Reading a minibinder interface on a TIGR01777 family protein

The binder covers a surface made of a helix, an exposed strand edge and neighboring loops on a TIGR01777 family protein from Flavobacteriales.

Target sequence: MRKIALRTSIVLGNNGGAFPKLKAITKLGLGGKQGRGNQNISWIHIEDFCKTIEFIINDENISGPINITAPNPLHNEDFMKKLRQQMKIPFGLNAPVWQLEIASIFLKTETELLIKSRNVYPEKLLQYGFEFKYPIIESTFKDLA

Starting minibinder, 76 residues: ELQVELYIKAFKRAMSKLGGEDIENIPMSIKEDKDGDIIVTLIAKFRKKNKKEEIELYIYPDDDDDLEMVLSIKKN

The binder's first helix lies against the target helix bearing F49, C50, I53, E54 and I57, while its fourth strand pairs with target R2, I4 and L6. All structures and binding verdicts here come from computation, not experiment. Each round makes substitutions in the working design, the best binder so far, and is compared with it.

Problem: Round 1 makes L71F/I73L in the fourth strand. What happens?

Solution: The modelled interface deteriorates sharply. The original residues hydrogen-bond to the backbone of target I4 and R2, with side chains against target L6, R2 and I57. The variant cannot be placed reliably, so its contacts offer no explanation.

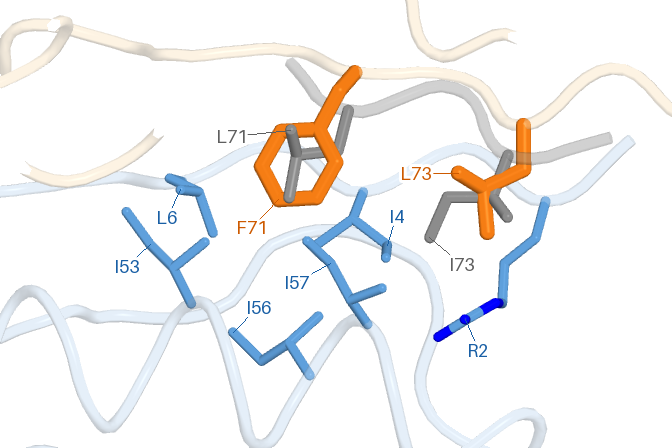
L71F/I73L near target R2, I4, L6 and I57, with old side chains gray, new ones orange and target residues blue. Only one of the repeated predictions is pictured each time, with dashes for its possible hydrogen bonds; a bond that most other predictions lack is treated as absent in the text.

Problem: Round 2 shortens two helix side chains with A10G/L18V. Does it matter?

Solution: Predicted binding holds steady. Glycine only grazes target F49 and C50, where alanine nestled, but valine keeps target I57 and adds E54. The working design stays.

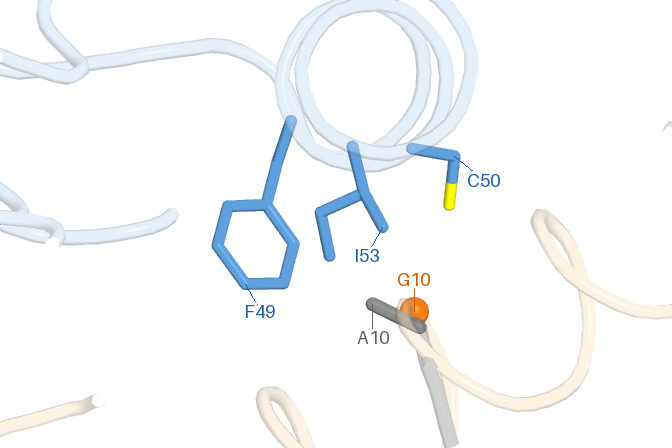
A10G beside target F49, C50 and I53.

Problem: How does E68K/I73L, both in the fourth strand, fare in round 3?

Solution: The modelled interaction is about as strong as before, and neither substitution is kept. Position 68 loses only faint contacts, and leucine reproduces isoleucine's contacts with target R2 and I57. This tolerance suggests that L71F caused the trouble in round 1.

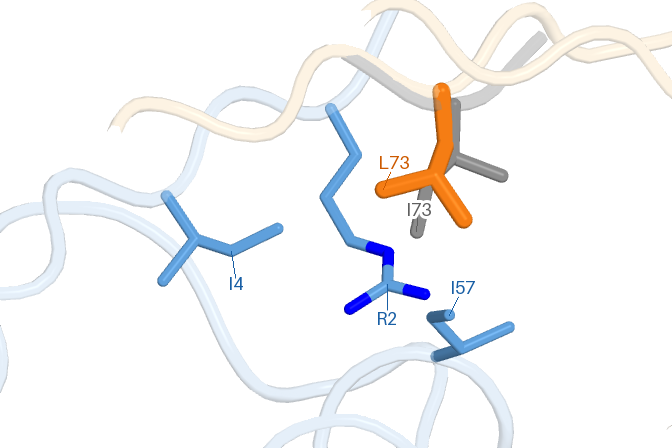
I73L beside target R2, I4 and I57.

Problem: Round 4 tries F11A in the helix with M69G in the fourth strand. What follows?

Solution: The pair is predicted to impair binding. Position 11 brushes target I53 either way, but glycine loses methionine's backbone bond to target L6 and its packing with L6 and I53. Glycine also favors strands poorly, making M69G the likelier cause.

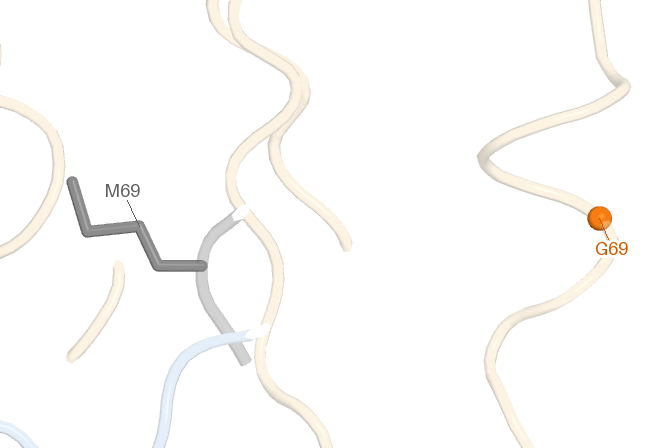
M69G, with the old binder overlaid on the new pose and no target residue near enough to draw.

Problem: What does L6Q/D66W, in the helix and a loop, do in round 5?

Solution: The modelled interface neither gains nor loses, and the working design stands. Glutamine keeps leucine's contacts with target V11 and G16 and hydrogen-bonds to their backbone. Tryptophan trades salt bridges with target K116 and R118 for packing against T8, S9, L113 and R118.

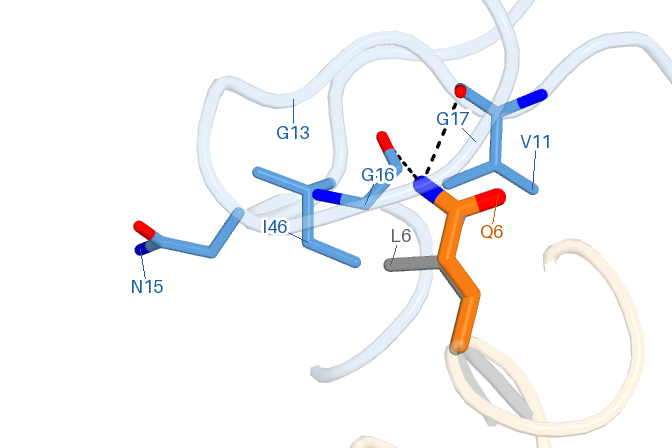
L6Q beside target V11, G16 and G17.

Problem: Round 6 combines A14G in the helix with L71Y. What is the effect?

Solution: The modelled interaction gets much weaker, with no dependable placement. Alanine had rested on target I53 and E54, and leucine on target L6. A ring may crowd position 71, as suspected in round 1, though glycine could also loosen the helix.

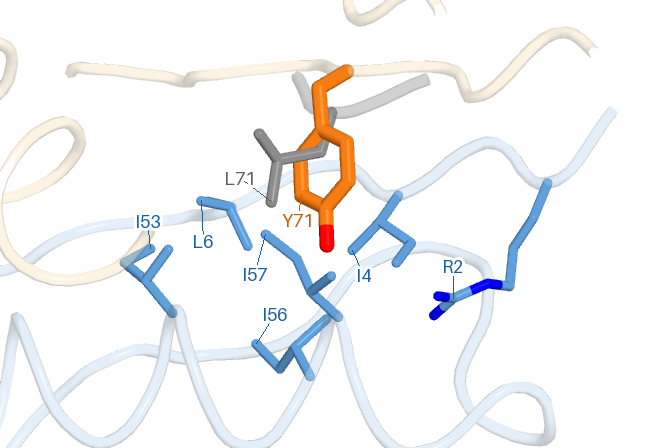
L71Y near target I4, L6, I53 and I57.

Problem: And A14M/K75I, in the helix and fourth strand, in round 7?

Solution: This is predicted to impair binding severely, and the binder's position becomes uncertain. Methionine may be too long for alanine's spot against target I53 and E54, while isoleucine cannot make lysine's salt bridge with target E60.

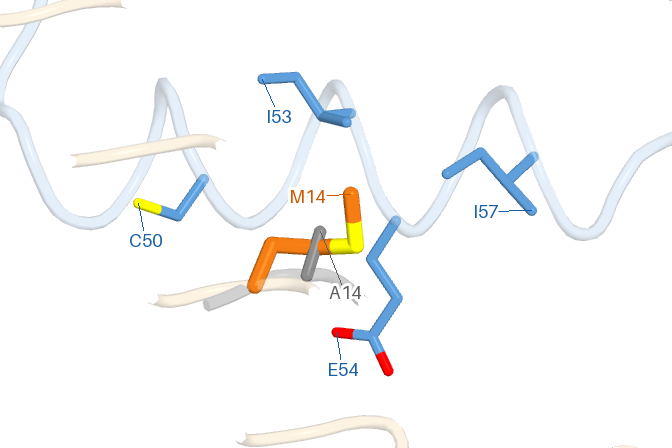
A14M near target C50, I53, E54 and I57.

Problem: Round 8 makes the loop substitutions E1L/L67E. How does the interface respond?

Solution: The modelled interface deteriorates. This happens although leucine removes a like charge near target E110 and glutamate, replacing a slight touch on target T8, bridges to target R118. Lost packing by binder I55, M69 and V70 may outweigh those benefits.

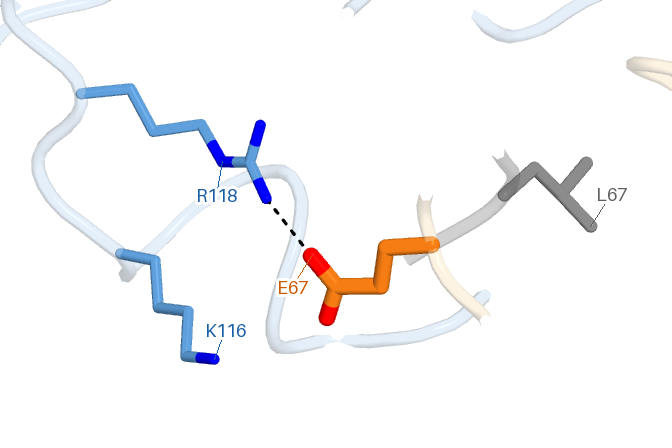
L67E near target K116 and R118.

Problem: What comes of L2D/K75H, near the binder's two ends, in round 9?

Solution: Predicted binding is essentially unchanged, so neither is retained. Aspartate turns a glancing contact with target K21 into a salt bridge, while histidine gives up lysine's bridge to target E60. The two effects may cancel.

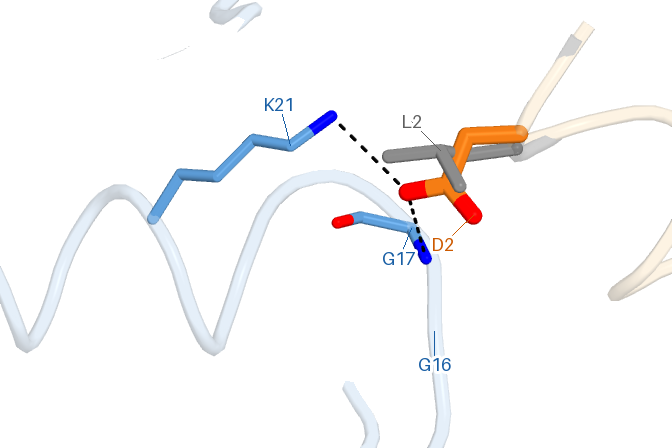
L2D beside target G16, G17 and K21.

Problem: Round 10 pairs L6T in the helix with S72W in the fourth strand. Does anything change?

Solution: The modelled interaction stays level, and the working design remains. Threonine holds target V11 but loses G16, while tryptophan leans on target M1 and K3, which serine hardly reached.

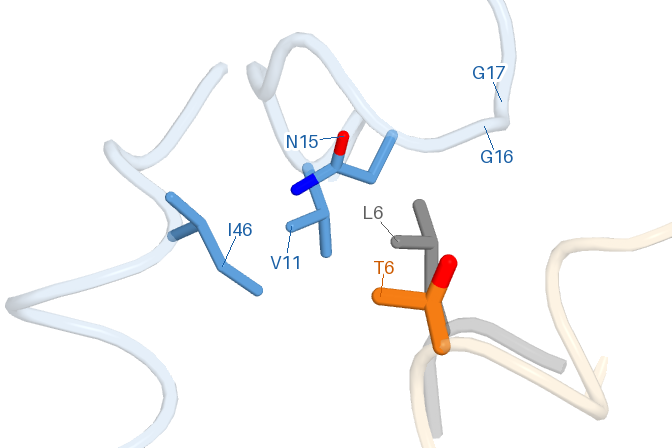
L6T near target V11 and G16.

Problem: How does K17R/Y58V, in the helix and third strand, fare in round 11?

Solution: It is predicted to improve binding and becomes the working design. Lysine formed a salt bridge with target E54, whereas arginine, with its broad charged tip, bridges both E47 and E54 and lies against C50. Position 58 makes no lasting contact either way, so arginine is the probable contributor.

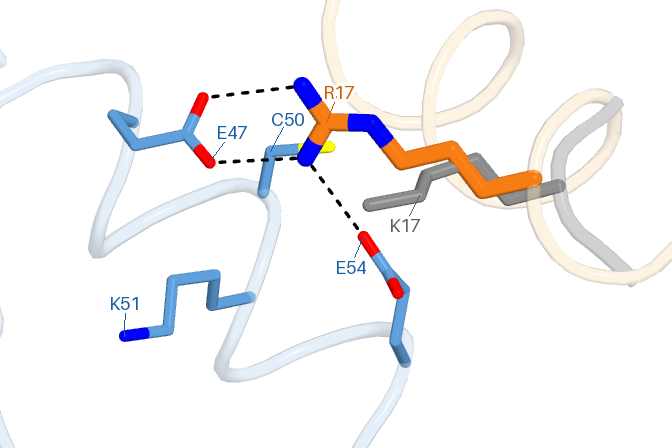
K17R beside target E47, C50 and E54.

Problem: Round 12 adds A14S and, in the second strand, F46G. What results?

Solution: The modelled interface is comparable, and the pair is set aside. Serine, still small, preserves contact with target I53 and hydrogen-bonds to the backbone of C50. Glycine loses phenylalanine's contact with target I57, which binder M15 now touches, perhaps compensating.

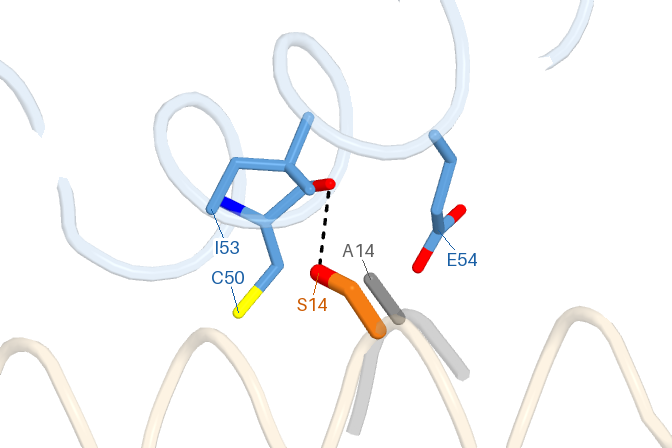
A14S beside target C50, I53 and E54.

Problem: What does A14L/L71K do in round 13?

Solution: The modelled interaction gets far weaker, and the binder shifts. Leucine at 14 touches target I53 and E54, but lysine loses the backbone bond to target I4 and the packing with I4 and L6. A charge probably suits this hydrophobic site poorly.

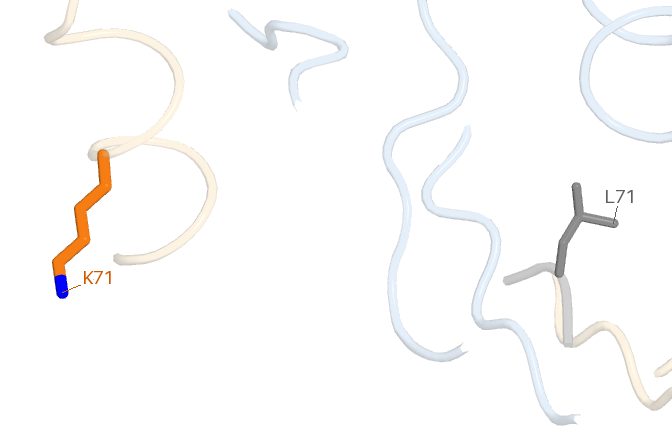
L71K, with the old binder overlaid on the new pose and no target residue near enough to draw.

Problem: Round 14 tries A10I with the loop substitution D65S. What is the outcome?

Solution: Predicted binding hardly moves, and neither is adopted. Isoleucine extends alanine's contact with target F49 to I46 and C50, while position 65 stays off the target. Position 10 evidently has room, but filling it brings no apparent reward.

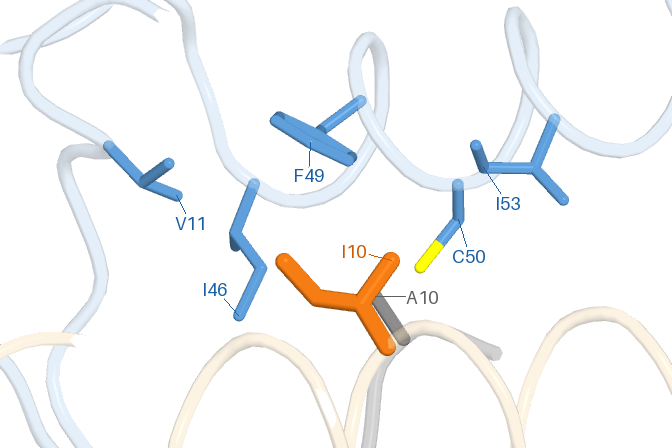
A10I beside target I46, F49 and C50.

Problem: In round 15, A14L comes with I55L in the third strand. What now?

Solution: The modelled interface deteriorates. Position 55 still meets target I57, and position 14 adds E54 to I53, but binder R17 and L18 lose their packing with target E54 and I57, as in round 13. Bulk at 14 may wedge the helices apart.

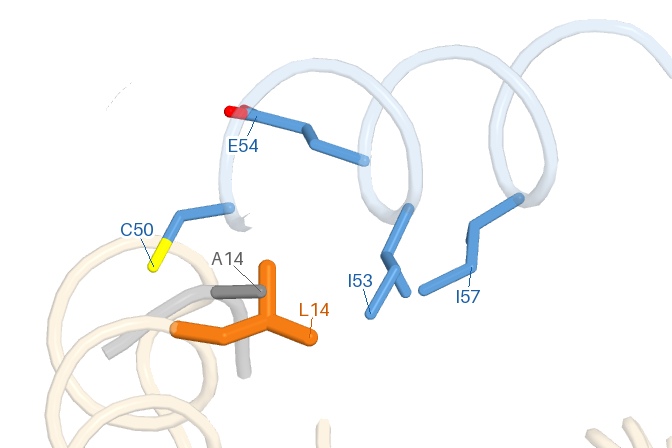
A14L beside target C50, I53, E54 and I57.

Problem: Round 16 makes G19L in the helix and E53R in the third strand. How does it go?

Solution: The modelled interaction gets stronger, and both substitutions join the working design. Arginine replaces a like charge near target E60 with a salt bridge, a plausible source of the gain. Position 19 remains off the target, although leucine may steady the helix better than glycine.

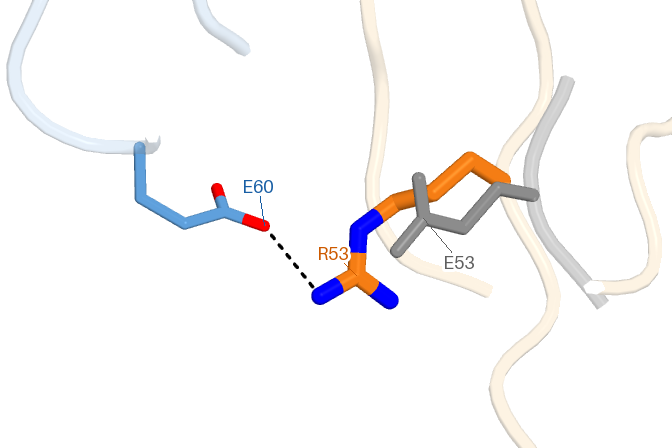
E53R beside target E60.

Problem: What follows from L18A and the loop substitution K48M in round 17?

Solution: Predicted binding weakens greatly. Leucine pressed against target E54 and I57, which alanine only skims, and position 48 has no lasting contact in either form. Since valine was tolerated in round 2, position 18 seems to need more hydrophobic bulk than alanine offers.

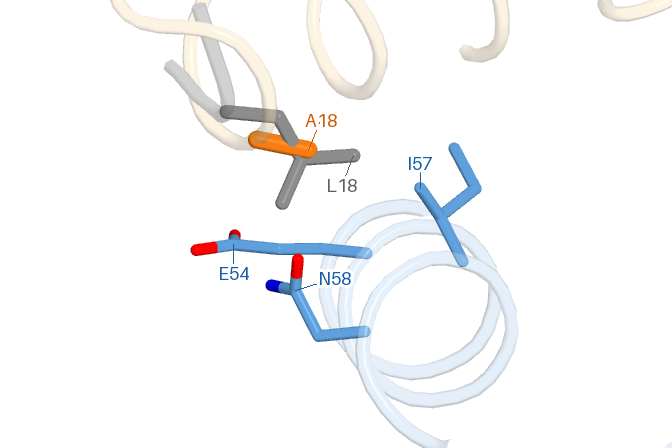
L18A near target E54, I57 and N58.

Problem: Round 18 changes two loop residues with L2S/D64E. What is their effect?

Solution: The modelled interface improves, and both are kept. Serine gives up leucine's contact with target K21, and glutamate loses a faint one with target K116, so the side chains do not explain the gain. A new backbone hydrogen bond from binder E1 to target G17 may contribute.

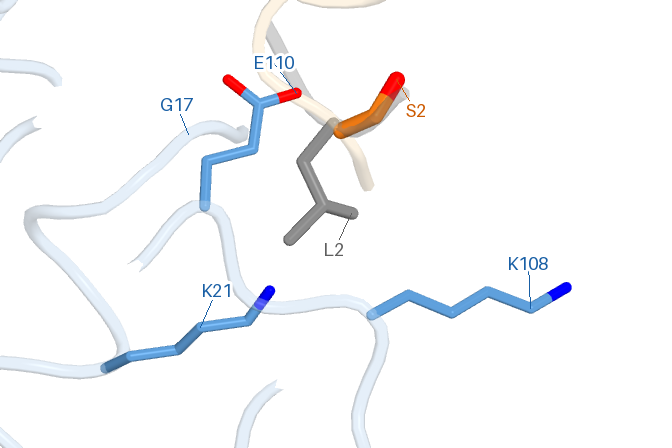
L2S near target G17 and K21.

The best design overall carries L2S/K17R/G19L/E53R/Y58V/D64E. It is predicted to bind far better than the start, with a confidently modelled interface.

Final sequence: ESQVELYIKAFKRAMSRLLGEDIENIPMSIKEDKDGDIIVTLIAKFRKKNKKREIELVIYPDDEDDLEMVLSIKKN

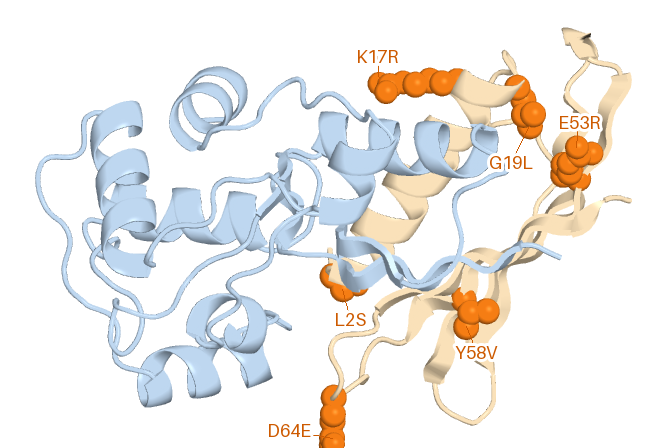
The final complex, with the target pale blue, the binder pale orange and side chains that differ from the start as orange spheres.

What does this target want? Substitutions always came in pairs, so single-position lessons are inferences. The predictions favor a binder strand whose positions 69, 71 and 73 pair with the backbone of target L6, I4 and R2, using methionine, leucine and isoleucine or leucine respectively. Along the helix, they favor alanine or serine at 14, against target C50 and I53, and leucine or valine at 18, against target I57. Arginines at 17 and 53 complement target E47, E54 and E60, while binder positions 6 and 10 accept varied side chains.

The predictions argue against rings or lysine at 71, glycine at 69, large residues at 14 and alanine at 18. They also suggest that a new salt bridge is no bargain when it costs hydrophobic packing.